A tryptophan in a loop near the N-terminus marks the binding site on this target, an archaeal Roadblock/LAMTOR2 domain-containing protein. The binder is a nanobody that spans this loop and the neighboring helices.

Target sequence: MTSWVHPSIVKAAIVGEVAAIEGVSWCAISSIEGFIHEVEGAPAMFLEGIGSLVPSILNTASILLSNIELGKPRIVTLNGVDGILVVATINDSYSIVCKTKKGANLGMVRKQIKIACENLLPLL

Starting nanobody: QLQLVESGGGLVQAGGSMRLSCAASGTISDYIMGWHRQAPGKQRELVAKIDGGDPDYDDSVKGRFTISRDNTKNTVYLQMNSLKVEDTAVYYCAAGPRKYNHAAYWGQGTQVTVSS

Predicted starting complex, target first:
């Protein structure tokens, strides 16, 4: 009888599907502690320098949204000159972080990130 | 966020039969469904799994247990025949998206006790 697939393999597959979208440079799971998990599309060492910055962005967003009564952050999009960074919350402890090139289909990327968060939630 | 609720457990004599049901809170057509069991002091073990209409079984229950599904009722069944004392366990329903084949959602379990 074929066993269920191990959660670590499934998490990598989900992240890999986001990373496979045309225009996406890489995708990762980030924790509130600043650790980068399940990286696809880039070597993990390239992301270690930004691990603590993602929780900082989300904390600042949380304070801002709370002050204007908009609740907890769901998604933060940072449009840079050369591309886009998308951070989407999975739960209180984990987020998806995704870098895209300039000109990527942001609508499709955000849609797939939303699906990925839903599929990752029971695994984290 | 699929919720699963098992029912149908209880006390049965060895050699008897019992049918477990697992009601899902939503559509299960794109899910692989499974039954696990956990006896006291043992690890949870996969008993039966069904992908679409294709069932598969642990060797310890082949020929005695039948897993089936009714997608129109969002329900999965485990028909257990020729029950043995060794089948005594808490039985859990599990669901995983077919795409990833992992047990993402679990029920609370239902006790099956087989007396000699």
């Amino acid at each position: 009888m074929t066993s269920w697939v191990h959660p670590s393999i499934v998490k990598a597959a989900i992240v890999g599907e986001v990373a496979a979208i045309e225009g996406v440079s890489w995708c990762a799971i980030s924790s509130i502690e600043g650790f980068i998990h399940e990286v696809e599309g880039a070597p993990a060492m390239f992301l270690e320098g930004i691990g603590s910055l993602v929780p900082s962005i989300l904390n600042t967003a949380s304070i801002l949204l709370s002050n204007i009564e908009l609740g907890k952050p769901r998604i933060v999009t940072l449009n840079g000159v050369d591309g886009i960074l998308v951070v989407a919350t999975i739960n209180d402890s984990y987020s998806i972080v995704c870098k895209t090139k300039k000109g990527a289909n942001l609508g499709m990327v955000r849609k797939q990130i939303k699906i990925a968060c839903e599929n990752l939630l029971p695994l984290l | 966020q699929l919720q699963l609720v098992e029912s149908g457990g209880g006390l049965v004599q060895a050699g008897g039969s019992m049918r477990l049901s697992c009601a899902a809170s939503g559509t299960i057509s794109d899910y692989i469904m499974g039954w696990h069991r956990q006896a006291p002091g043992k690890q949870r073990e996969l008993v039966a799994k069904i992908d679409g209409g294709d069932p598969d079984y642990d060797d310890s229950v082949k020929g005695r247990f039948t897993i089936s599904r009714d997608n129109t009722k969002n329900t999965v069944y485990l028909q257990m025949n020729s029950l043995k004392v060794e089948d005594t366990a808490v039985y859990y329903c599990a669901a995983g998206p077919r795409k990833y084949n992992h047990a993402a959602y679990w029920g609370q379990g239902t006790q099956v006790t087989v007396s000699s």

All structures and outcomes here are computed predictions, untested by experiment. Residues are numbered sequentially along each chain, without an antibody numbering scheme. Each candidate is made by mutating the running best, initially the starting nanobody, and replaces it only if it fares better.

## Candidate 1

The binder's CDR3 rests His102 against target Val10 and Leu123, and Ala104 against Pro122. What do the hydrophobic mutations H102I and A104L do?

Predicted binding is greatly reduced. No reliable complex emerges, so neither mutation can be singled out.

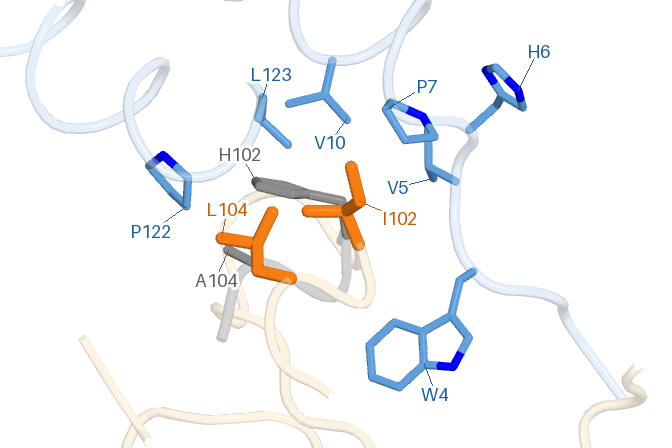
H102I and A104L near target Val10, Pro122 and Leu123, with old side chains gray, new ones orange and target residues blue. Throughout, dashed lines are the polar contacts of just the one model drawn; the discussion ignores those that don't recur across predictions.

## Candidate 2

Binder Asn101 touches target Val5, and their backbones share a hydrogen bond. How does N101L fare alongside H102I?

The calculation strongly disfavors the pair and leaves the binder's placement uncertain. Losing two polar side chains may unsettle CDR3.

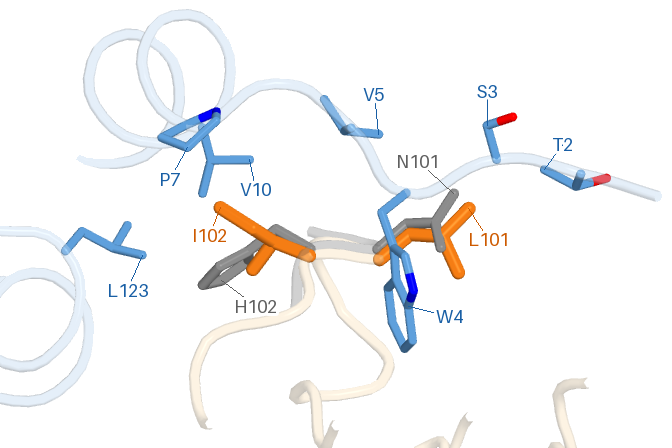
N101L and H102I beside target Val5, Val10 and Leu123.

## Candidate 3

Met33 and Gly34 in CDR1 only graze target Trp4. What follows from enlarging them with M33W and G34L?

This candidate is predicted to bind far more weakly. Its contacts are unresolved, but crowding around Trp4 is plausible.

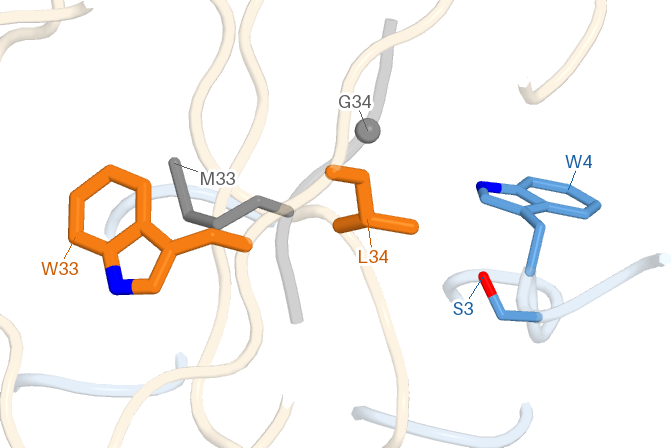
M33W and G34L near target Ser3 and Trp4.

## Candidate 4

Binder Tyr57 brushes target Met1, while Tyr105 lies against target Pro122. What happens with Y57A and Y105M?

Predicted binding is much weaker, with no dependable arrangement of the chains. Aromatic rings pair well with proline, so losing the ring at 105 may contribute.

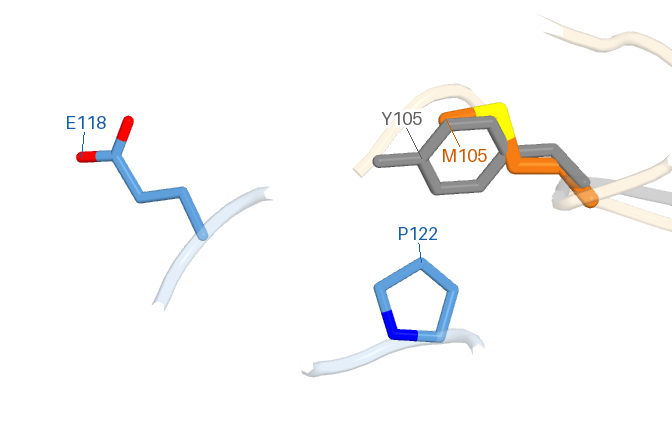
Y105M beside target Glu118 and Pro122.

## Candidate 5

What if the same tyrosines, facing target Met1 and Pro122, receive larger rings through Y57W and Y105W?

The candidate underperforms in silico. Trp57 still skims Met1 and Trp105 still meets Pro122, so the contacts do not explain the decline.

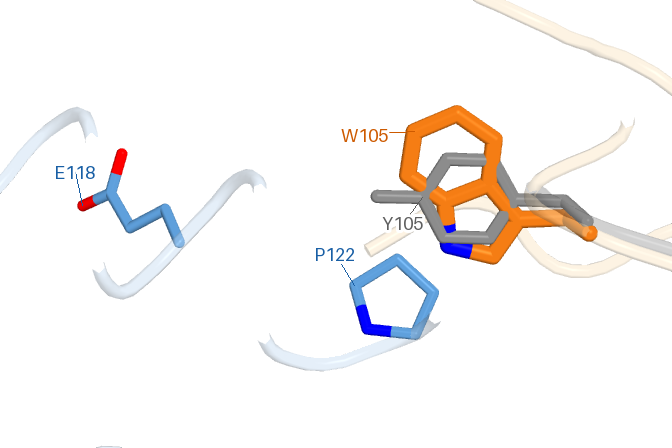
Y105W beside target Glu118 and Pro122.

## Candidate 6

Binder Lys99 forms a salt bridge with target Glu17. Its neighbor Tyr100 hydrogen-bonds to that glutamate and touches target Val10, Ile14 and Asn119. How do K99L and Y100R compare?

They are heavily disfavored by the calculation, which cannot place the binder reliably. Leucine cannot form the salt bridge, and arginine probably covers the hydrophobic patch poorly.

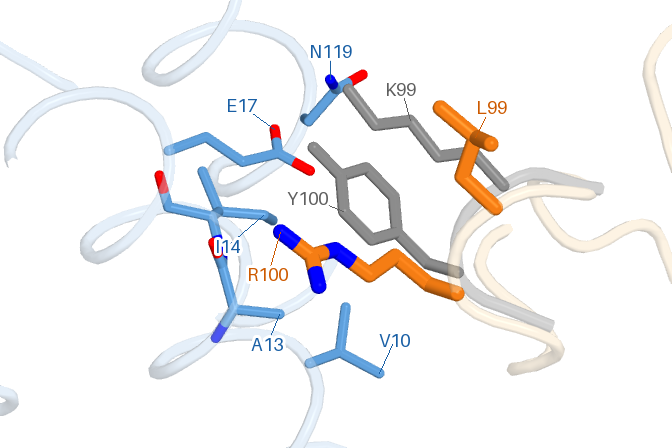
K99L and Y100R, overlaid on the earlier pose, near target Val10, Ile14 and Glu17.

## Candidate 7

Binder His102 contacts target Val10 and Leu123. What does H102D do alone?

Predicted binding is sharply reduced, and no trustworthy interface remains. Within this particular sequence, a negative charge near nonpolar side chains may be costly.

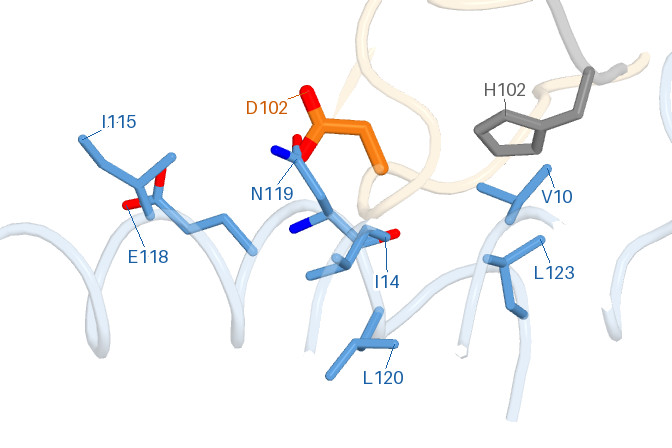
H102D, overlaid on the earlier pose, with target Val10, Asn119 and Leu123.

## Candidate 8

Next to His102, binder Ala103 sits against target Trp4. What comes of H102A with A103P?

The pair underperforms badly in silico, without a settled binding position. Trimming the side chain facing target Val10, stiffening the loop with proline, or both could be responsible.

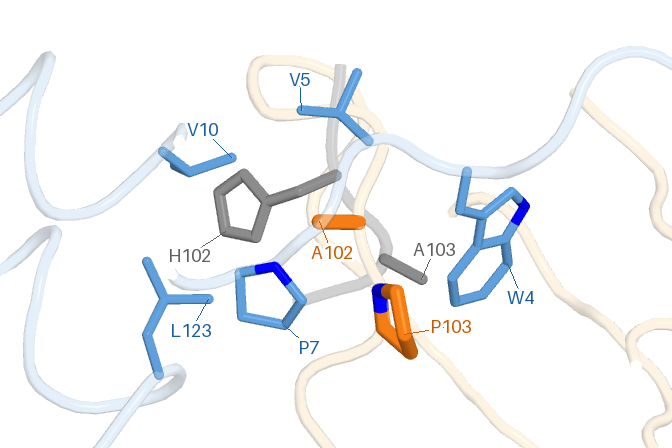
H102A and A103P near target Trp4, Val10 and Leu123.

## Candidate 9

Binder Asp56 meets target Met1, and Ala103 meets Trp4. How do the aromatic mutations D56Y and A103F fare?

The nanobody is predicted to bind much more weakly. The geometry is uncertain, though phenylalanine may be too large for alanine's place.

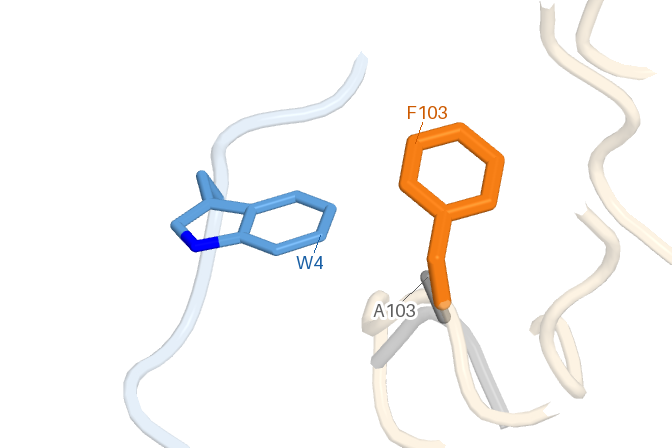
A103F beside target Trp4.

## Candidate 10

What results when K99A shortens the binder's salt-bridge partner for target Glu17 and A103P alters its contact with Trp4?

Predicted binding is far weaker, and the complex is poorly defined. The missing charge pair is a likely contributor, although it is not tested alone.

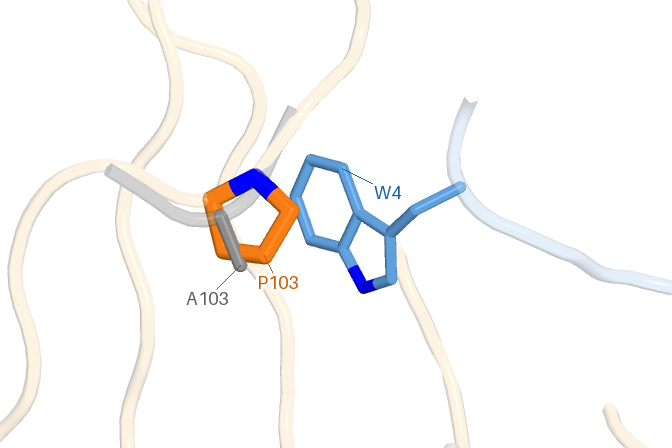
A103P next to target Trp4.

## Candidate 11

Binder Asn101 lies along target Val5, with Ala103 against Trp4. What is the effect of N101S plus A103P?

The calculation strongly disfavors them and finds no convincing fit. Serine could keep the backbone hydrogen bond, so the cause may lie in side-chain contact or loop shape.

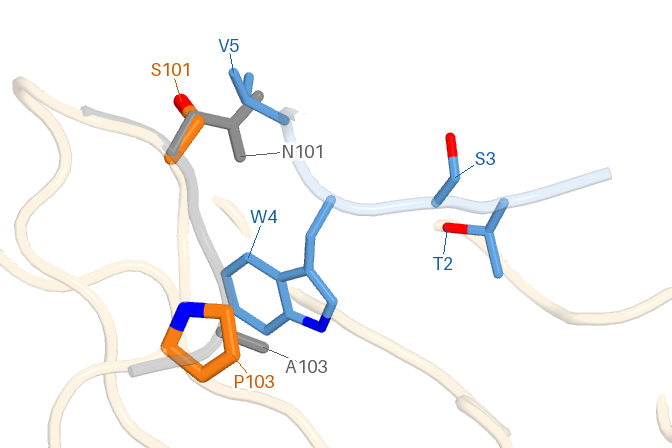
N101S and A103P near target Ser3, Trp4 and Val5.

## Candidate 12

Binder Pro55 has no lasting contact with the target. How does P55A fare with A103P, which again faces Trp4?

Predicted binding is reduced. Pro103 keeps the Trp4 contact, but binder His102 loses target Leu123, suggesting a shifted loop. Since proline fits here, its partner mutations may have contributed to the earlier, larger losses.

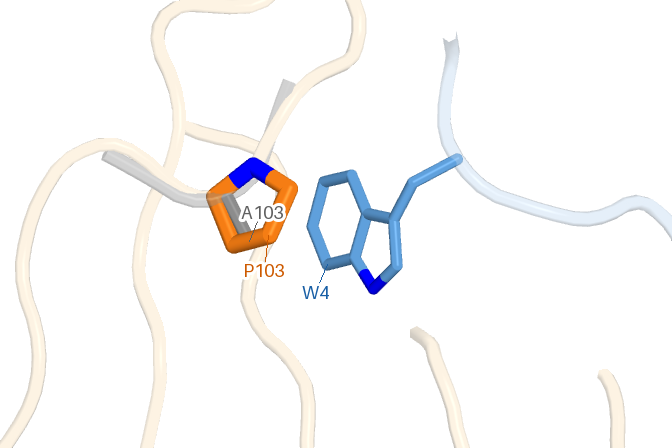
A103P with target Trp4.

## Candidate 13

Binder Met33 and Tyr57 make only glancing contact with target Trp4 and Met1, respectively. What do M33H and Y57L bring?

The candidate outperforms the start in silico and becomes the running best. His33 and Leu57 remain just as peripheral, so contacts explain neither the gain nor which mutation supplies it.

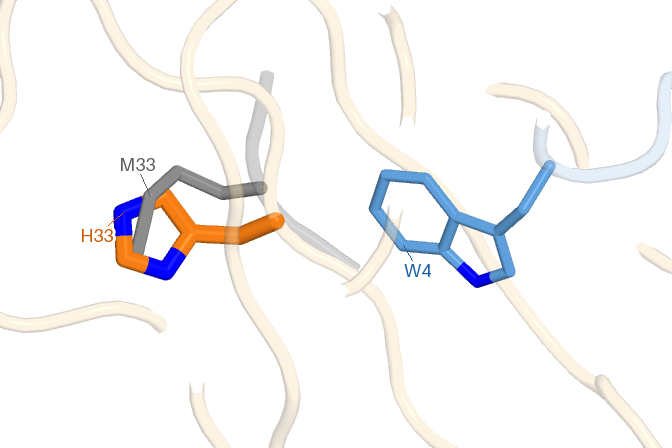
M33H near target Trp4.

## Candidate 14

Pro97 in CDR3 makes no consistent target contact. What does P97R change?

Predicted binding is improved, and the mutation is carried forward. Arg97 hydrogen-bonds to target Asn119, probably because its long side chain can reach a polar partner that proline cannot.

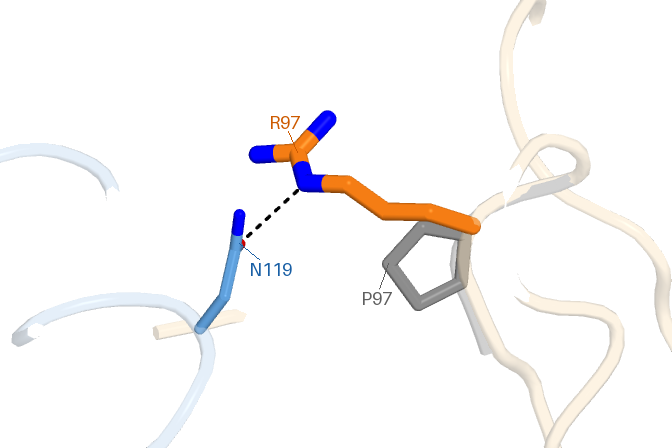
P97R beside target Asn119.

## Candidate 15

Binder Ile32 and Ala103 both lean on target Trp4. How does the design respond to I32L and A103Y?

It is predicted to bind far more weakly, with no clear docking position. As with phenylalanine, a large ring at 103 may crowd Trp4, though I32L could also matter.

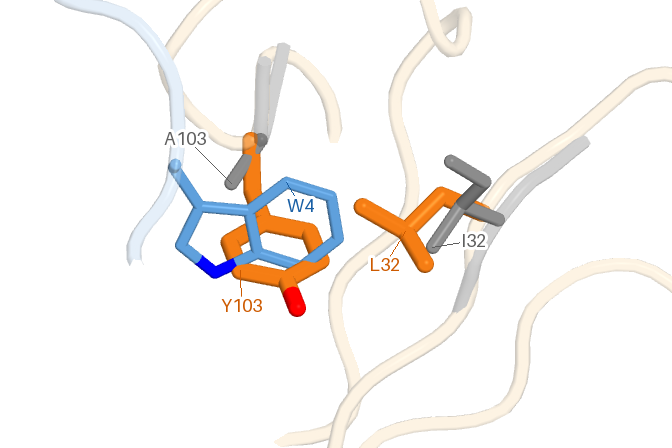
I32L and A103Y, overlaid on the earlier pose, around target Trp4.

## Candidate 16

Binder Gly34 scarcely reaches target Trp4. What happens when G34F adds a ring?

Predicted binding is greatly reduced, and the interface is unresolved. This single mutation suggests that position 34 lacks room for bulk, consistent with the earlier pair containing G34L.

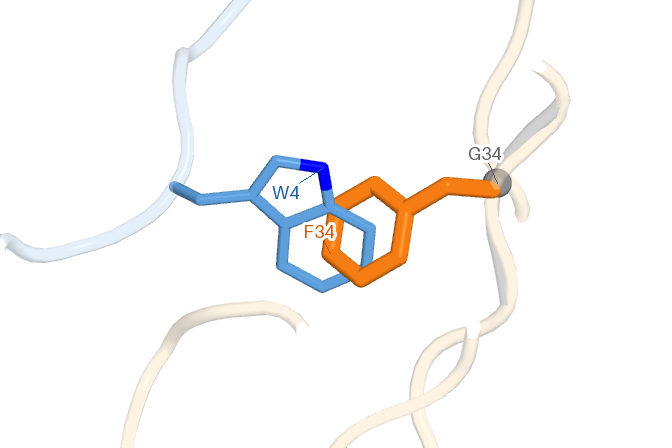
G34F, overlaid on the earlier pose, beside target Trp4.

## Candidate 17

In the running best, Asp58 touches target Met1 and Arg97 bonds to target Asn119. What do D58S and R97E do?

They underperform by a wide margin in silico, leaving placement doubtful. Glutamate reverses the charge and cannot donate arginine's hydrogen bond, which may explain part of the loss.

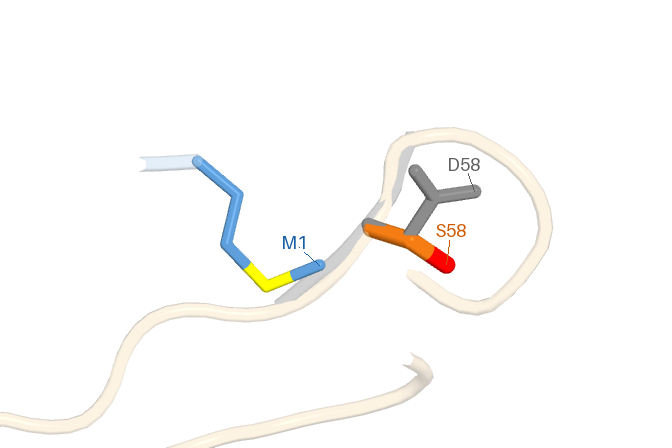
D58S, overlaid on the earlier pose, near target Met1.

## Candidate 18

Binder Tyr100 covers target Val10 and Ile14, while Tyr105 covers Pro122. How do Y100R and Y105H fare?

Predicted binding is much weaker, with no reliable complex. Lys99 is retained this time, so the loss of one or both tyrosine surfaces is the likely cause.

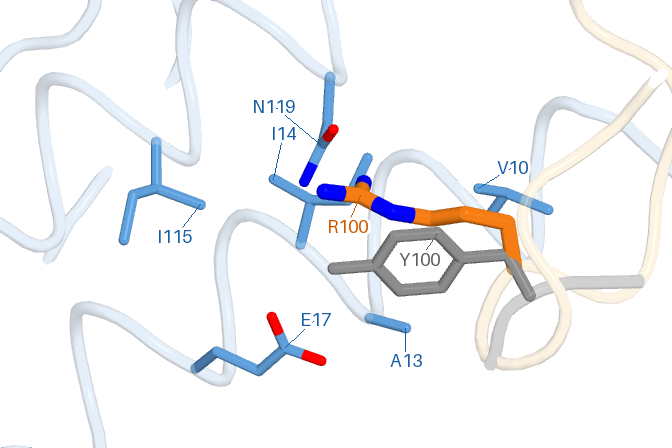
Y100R, overlaid on the earlier pose, near target Val10, Ile14, Glu17 and Asn119.

## Candidate 19

Binder Gly52 has no stable target contact, while His102 now touches target Pro7 and Val10 and hydrogen-bonds to the Val5 backbone. What follows from G52D with H102D?

The pair is favored by the calculation and joins the running best. Asp52 makes no lasting contact, and Asp102 rests against Val10. Binder Arg97 gains packing and a hydrogen bond to the backbone of target Asn119. Tyr100 also bonds to Asn119, while losing its packing against Glu17.

This rearrangement may explain the gain. Because H102D alone fares so poorly in the starting design, its effect appears to depend on G52D, the previously retained mutations, or both.

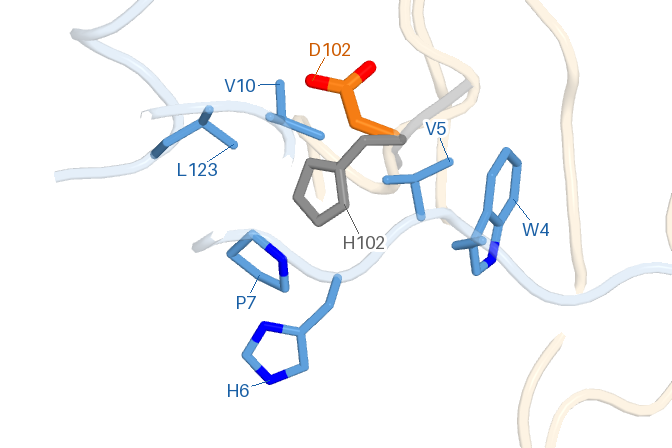
H102D near target Val5, Pro7 and Val10.

## The resulting design

Candidate 19 is the overall best, carrying M33H, G52D, Y57L, P97R and H102D. It is predicted to bind far more tightly than the start, with a confidently modelled interface.

Final sequence: QLQLVESGGGLVQAGGSMRLSCAASGTISDYIHGWHRQAPGKQRELVAKIDDGDPDLDDSVKGRFTISRDNTKNTVYLQMNSLKVEDTAVYYCAAGRRKYNDAAYWGQGTQVTVSS

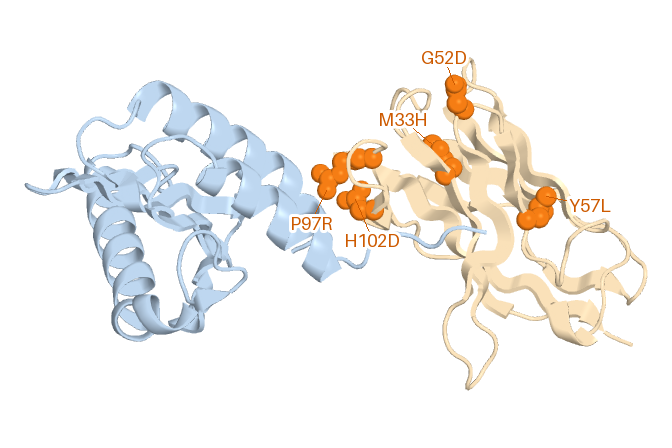
The final complex, with the target pale blue, the binder pale orange and side chains that differ from the start as orange spheres.

The predictions favor a binder that surrounds target Trp4 with Ile32, Lys49, a hydrogen-bonding His36 and a small Ala103, with glycine kept at 34. Along the same target loop, binder Leu46, Asp56 and Asp58 meet Met1, and Asn101 pairs with the Val5 backbone.

On the target's helices, they favor a positive Lys99 for Glu17, an aromatic Tyr100 over Val10 and Ile14, a long hydrogen-bond donor at 97 for Asn119, and Ala104 and Tyr105 against Pro122. Aspartate at binder position 102 is favored only in a suitable background. The predictions argue against bulk at 34 and, on the evidence of paired mutations only, against aromatic rings or proline at 103 and the replacements tried for Lys99, Tyr100, Asn101 and Tyr105.